The target is a DUF3889 domain-containing protein from Bacillales. Its site is a patch of beta strands with an adjoining loop, mixing aliphatic side chains with polar and charged ones, and the binder is a nanobody.

Target sequence: MRAKAISIFSALLLSLSLTWTMPAAAEPPYAKWGRLAMQQTMQTYPQAKIVDYLHVGRKTKTPTTSEETFKLLLQEGNRVWALLVHIEFETKTEKVIAIRFEETR

Starting nanobody: EVQLVESGGGLVQAGGSLRLSCAASGFTVDDYFMGWYRQAPGKQRVVVASIRDEGGANYPDSVKGRFTISRDNAKNTVYLQMNSLKPEDTAVYYCAKYDLSEEDNVHWGQGTQVTVSS

Predicted starting complex, target first:
Amino acid sequence: MRAKAISIFSALLLSLSLTWTMPAAAEPPYAKWGRLAMQQTMQTYPQAKIVDYLHVGRKTKTPTTSEETFKLLLQEGNRVWALLVHIEFETKTEKVIAIRFEETR
Amino acid sequence: EVQLVESGGGLVQAGGSLRLSCAASGFTVDDYFMGWYRQAPGKQRVVVASIRDEGGANYPDSVKGRFTISRDNAKNTVYLQMNSLKPEDTAVYYCAKYDLSEEDNVHWGQGTQVTVSS
């Protein structure tokens, strides 16, 4: 399955003229976490470019916390690799507890 | 079944040009990030071009301005135009399909040899 996820950011920027047709419920529930994952990745890997992503899913981490996981495809010069971004947050308040990076192939 | 078949490699003199083709089957090239890698003898396989969508091509500095990745959706084929070739461009060139939903994240073709003589 191919994601065209970069379009999500572009669509949000382009749609100011269609205010009645774009309620908050129109974007996926994980969208805010995806934006955070991308922002933290660009801060951590400032020389890399995000060229693809995948929402892996959400899981219950503890009785009071959840974890969202995204897989990002990064390019830096002649290297391309996948990065897992794990975001743990308090389920009820959505306060971020930790963000972890895990490099994969 | 996913297949990537590279062609167009060969022997060329320095300063010359080659166009590599990657014929894809089992998926639509427009739906995926696609790339070209190369592997010189004794070296790691490295990316030399990638394309994510219309106008979204990326290149390392070593080939920028000389190499161009493109695709023809009607033929389901990805190309690498290589100009101003240098002996250090000598390598096996591989087509790659990126698929983050899979464990390995990438499918490889069989490769095509490019040899640039001085």

Every structure and binding outcome here comes from computation, not from experiment. Numbering runs sequentially along each chain and follows no antibody scheme.

At the start, CDR3 lies across the strands. Its Leu100 sits against target Asp52, Tyr53, Leu54, Lys71 and Leu73, its Tyr98 covers Leu73 and Val80, and its Asn105 hydrogen bonds to Lys71. Phe33 in CDR1 rests on target Val51, while Ser50 and Asn58 in CDR2 hydrogen bond to target Gln75 and Lys49, respectively. Framework residues Val46, Val47 and Pro60 meet the target loop at Asn78.

The first step, Asn105 to Ile in CDR3, is predicted to strengthen binding. The hydrogen bond to target Lys71 gives way to glancing contacts with Lys71, Leu73 and Ala82. A nonpolar side chain may suit this largely aliphatic edge, although such light contact explains little. The variant becomes the incumbent, the design on which the next mutation is made.

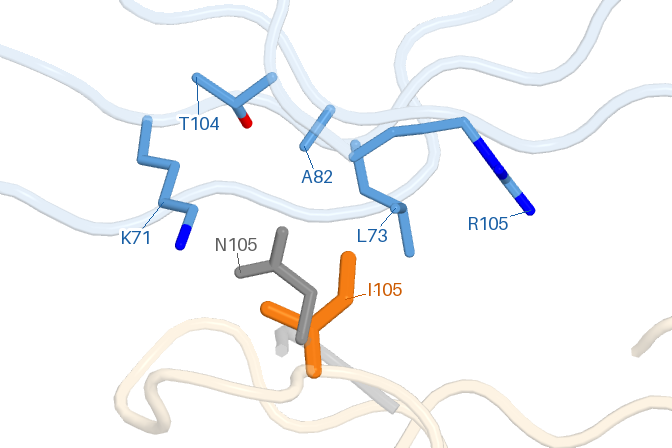
Asn105 to Ile, with the old side chain gray, the new one orange, and target residues including Lys71, Leu73 and Ala82 blue. Here and below, any dashes link polar atoms that lie close in one sampled model; the text goes by what most predictions agree on, which may be fewer bonds.

Leu100 to Trp, also in CDR3, makes predicted binding far weaker. Leucine nestles between target Leu54, Leu73 and their neighbours, with a backbone hydrogen bond to Lys71. With tryptophan the nanobody cannot be placed reliably, perhaps because the indole is too large for that space.

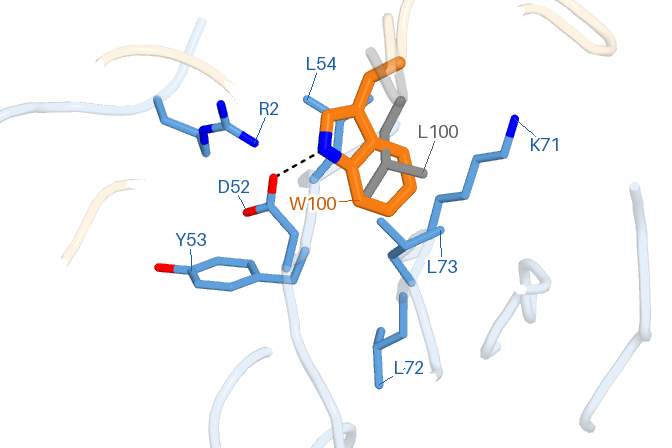
Leu100 to Trp, shown with target Asp52, Tyr53, Leu54, Lys71 and Leu73.

In CDR2, Ser50 to Met is predicted to weaken binding greatly. Serine hydrogen bonds to target Gln75, whereas the methionine variant has no dependable binding geometry. Both the lost hydroxyl and the added length could be responsible.

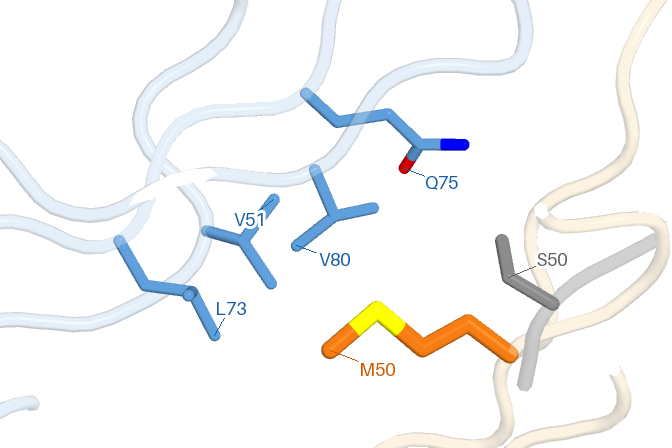
Ser50 to Met, with target Val51, Leu73, Gln75 and Val80.

With Tyr98 to Met in CDR3, predicted binding is much weaker. Methionine still reaches target Leu73 but loses Val80, and a new contact between binder Pro60 and target Gly77 does not compensate. A flexible chain probably covers this hydrophobic patch less well than a flat ring.

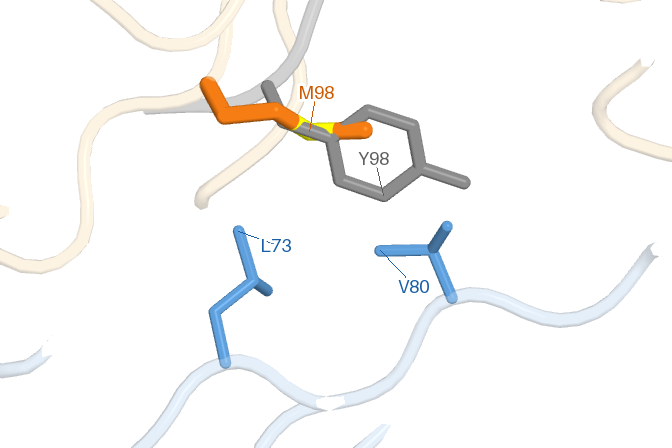
Tyr98 to Met, beside target Leu73 and Val80.

Glu54 to Asp in CDR2 gives stronger predicted binding. Neither acid holds a steady contact with the target, but nearby binder Arg52 now leans on target Val51. Since the charge is unchanged, the shorter side chain may act indirectly, by altering how the loop settles. Asp54 joins Ile105 in the incumbent.

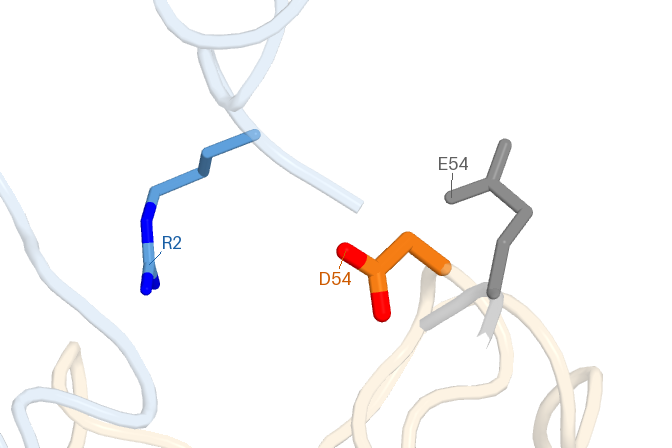
Glu54 to Asp, shown with target Arg2.

The next step, Tyr98 to Asp, is predicted to weaken binding severely. The ring over target Leu73 and Val80 is gone, and no convincing complex emerges. A carboxylate is costly to remove from water, and these nonpolar residues would offer it nothing in return.

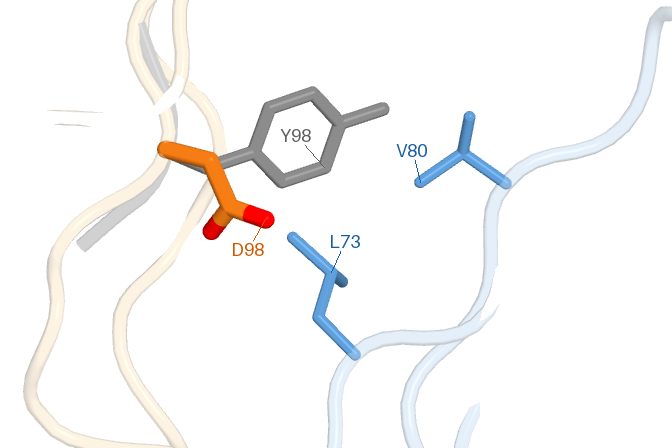
Tyr98 to Asp, laid onto the earlier design's pose, with target Leu73 and Val80.

Tyr98 to Asn leaves predicted binding far weaker, with no trustworthy placement on the target. Asparagine is neutral and about the size of aspartate, so charge alone is unlikely to explain the previous result. Neither offers a broad nonpolar face to target Leu73 and Val80.

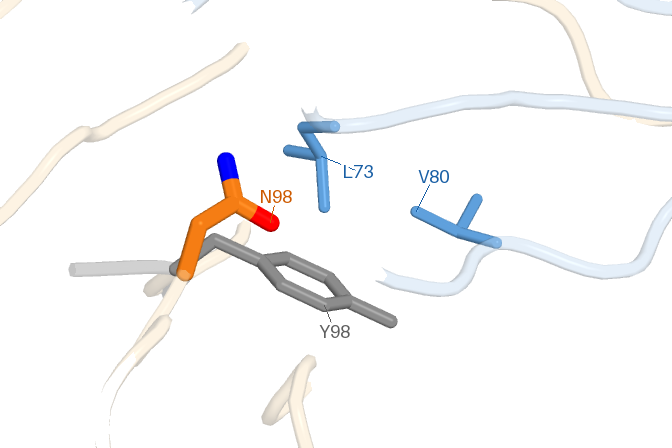
Tyr98 to Asn, beside target Leu73 and Val80.

Asp104 to Arg in CDR3 is predicted to weaken binding sharply. The aspartate has no persistent target contact, yet the arginine variant lacks a well-defined bound position. The contacts do not explain this, though reversing the charge might disturb the loop's shape or its electrostatics.

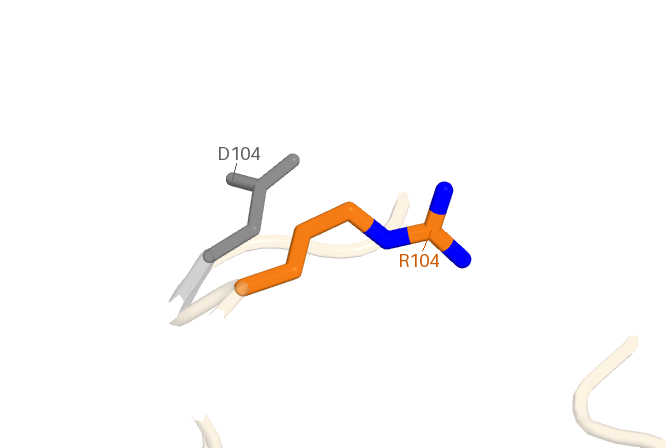
Asp104 to Arg, laid onto the earlier design's pose, with no target residue close enough to draw.

In CDR1, Tyr32 to Asn gives weaker predicted binding. Neither residue steadily touches the target, but the neighbouring Phe33 loses a contact with target Val80 that it makes in the incumbent. Tyr32 may therefore help to position that ring.

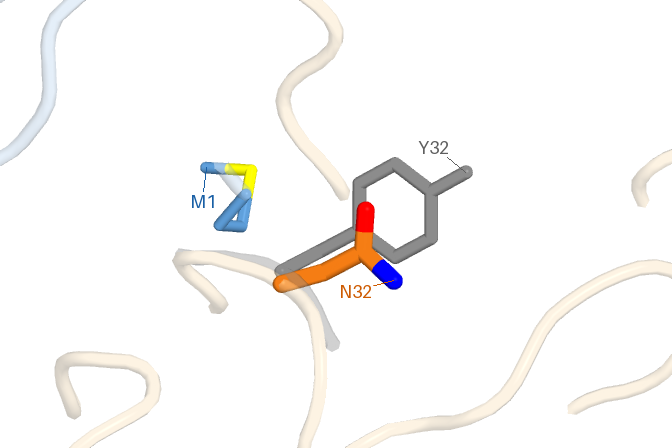
Tyr32 to Asn, shown with target Met1.

Tyr32 to Met is also predicted to weaken binding. Position 32 again makes no lasting contact, and binder Phe33 again parts from target Val80. A polar and a nonpolar replacement behave alike, which suggests that the support depends on tyrosine's shape.

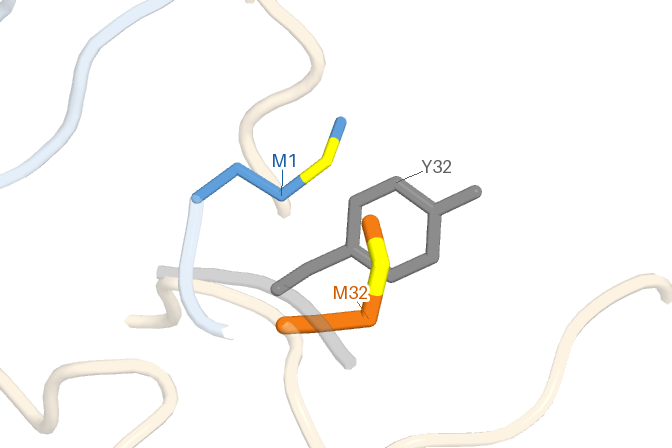
Tyr32 to Met, shown with target Met1.

After Leu100 to Phe, predicted binding is far weaker. Leucine's close fit around target Leu54 and Leu73 is replaced by an uncertain docking. Taken with tryptophan, this suggests that hydrophobicity is not enough and that the space suits a branched aliphatic group better than a rigid ring.

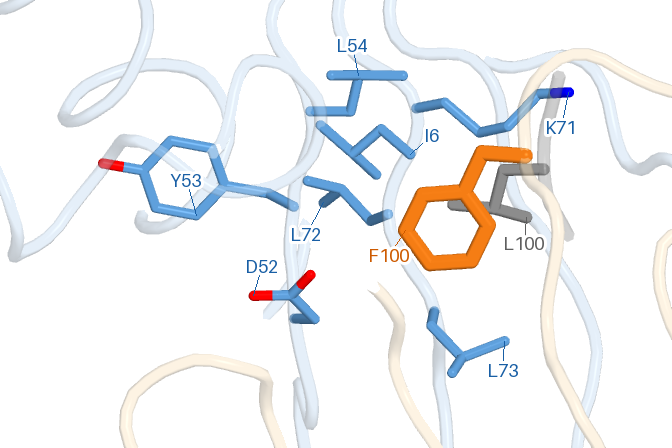
Leu100 to Phe, shown with target Asp52, Tyr53, Leu54, Lys71 and Leu73.

Ser50 to Tyr is predicted to weaken binding greatly, and the bound arrangement becomes unreliable. Tyrosine has a hydroxyl but carries it much farther from the backbone than the one serine offers to target Gln75. As with methionine, lack of room is a plausible cause.

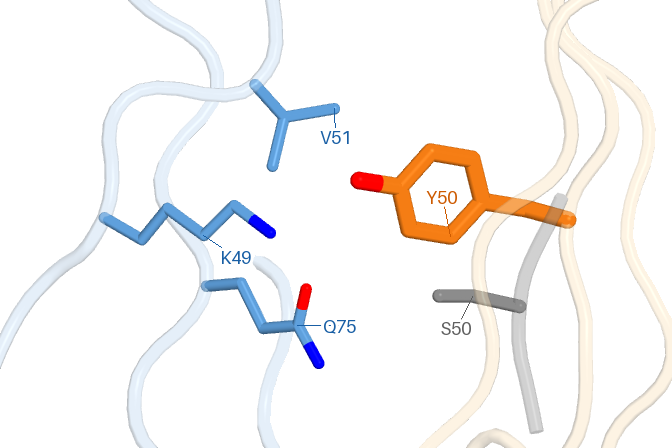
Ser50 to Tyr, with target Lys49, Val51 and Gln75.

Tyr98 to Val makes predicted binding much weaker. Valine keeps the contact with target Leu73 but not with Val80. Its nonpolar character matches the patch, so the shortfall probably lies in reach and surface area.

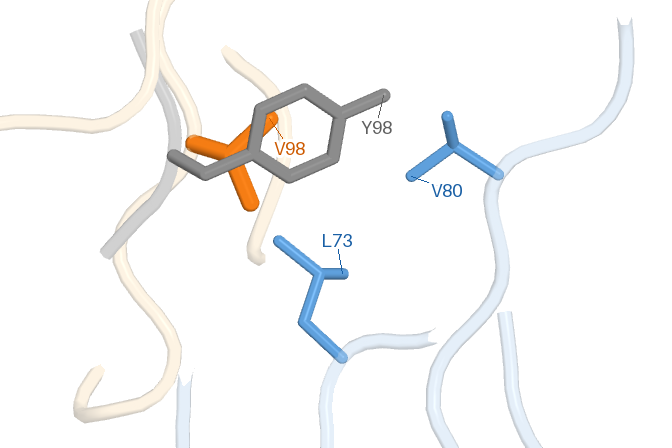
Tyr98 to Val, beside target Leu73 and Val80.

Asp53 to Lys in CDR2 is predicted to strengthen binding. In the incumbent, the aspartate forms a salt bridge with target Lys4, near the amino terminus. Lysine pairs instead with target Asp52, on a strand that binder Leu100 already touches, so it may reinforce the main interface. The mutation is carried forward with Asp54 and Ile105.

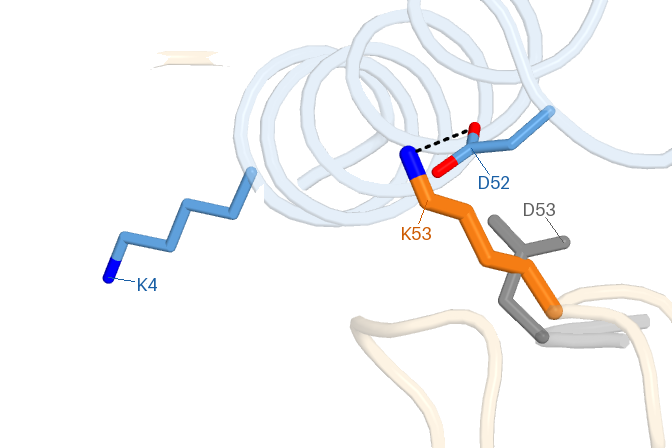
Asp53 to Lys, with target Lys4 and Asp52.

Tyr98 to Met, repeated on this new incumbent, gives weaker predicted binding, though the loss is smaller than before. This time methionine contacts both target Leu73 and Val80, as tyrosine does. Simply reaching both is apparently insufficient, and the ring's breadth or rigidity may matter too. Tyr98 stays.

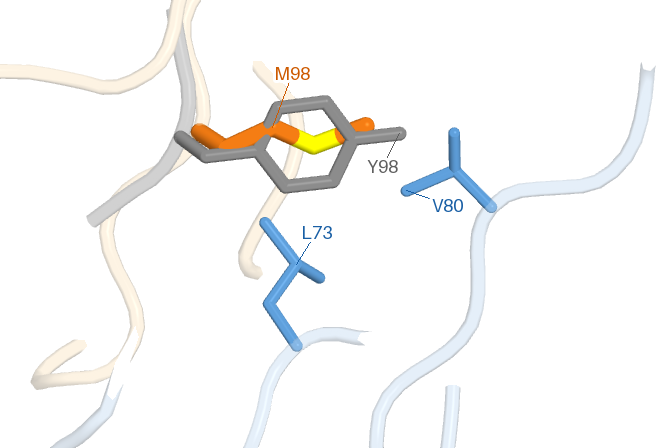
Tyr98 to Met in the Lys53 design, beside target Leu73 and Val80.

Ile105 to Leu leaves predicted binding essentially unchanged. Both isomers only graze target Lys71, Leu73 and Ala82, and leucine also brushes the target's Arg105. The position of the branch seems unimportant at so loose a contact, and the incumbent keeps isoleucine.

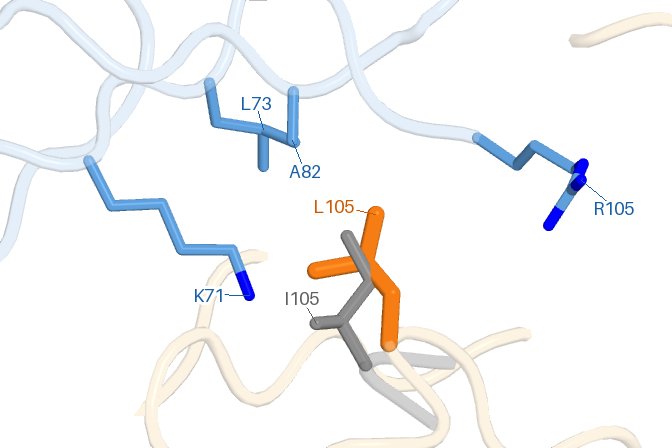
Ile105 to Leu, with target Lys71, Leu73, Ala82 and Arg105.

The best design of the series combines Asp53 to Lys, Glu54 to Asp and Asn105 to Ile. Its predicted binding is far stronger than that of the starting nanobody, and its interface is modelled with confidence.

Final nanobody: EVQLVESGGGLVQAGGSLRLSCAASGFTVDDYFMGWYRQAPGKQRVVVASIRKDGGANYPDSVKGRFTISRDNAKNTVYLQMNSLKPEDTAVYYCAKYDLSEEDIVHWGQGTQVTVSS

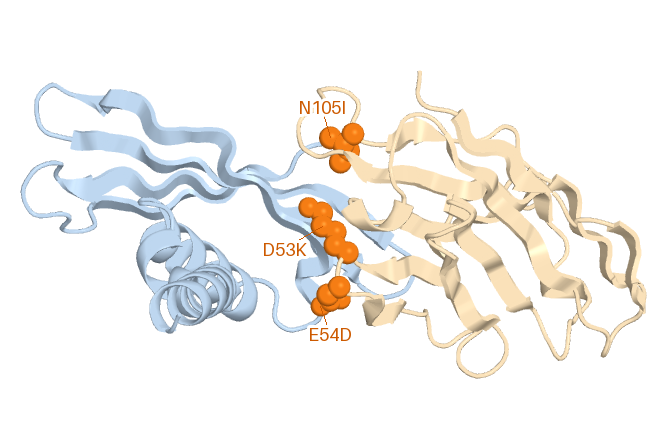
The whole final complex, with the target pale blue, the binder pale orange and the side chains that differ from the start as orange spheres.

For this target, the predictions favor a binder that covers the aliphatic face of the strands with closely fitted side chains. That means leucine at binder position 100, with its backbone hydrogen bond to target Lys71, and tyrosine at 98 over target Leu73 and Val80. Binder Phe33 extends the cover to target Val51. The framework holds the target loop, including a hydrogen bond between the backbones of binder Val47 and target Asn78, and binder Asn58 bonds to target Lys49, although neither these residues nor Phe33 is varied here.

Around that core, the predictions favor a small serine at 50 facing target Gln75, lysine at 53 to pair with target Asp52, aspartate over glutamate at 54, and isoleucine or leucine at 105. They disfavor aromatic rings at 100, bulk at 50, and smaller or more flexible substitutes for the ring at 98. They also favor keeping binder Tyr32 and avoiding arginine in place of Asp104, even though neither position makes steady contact with the target.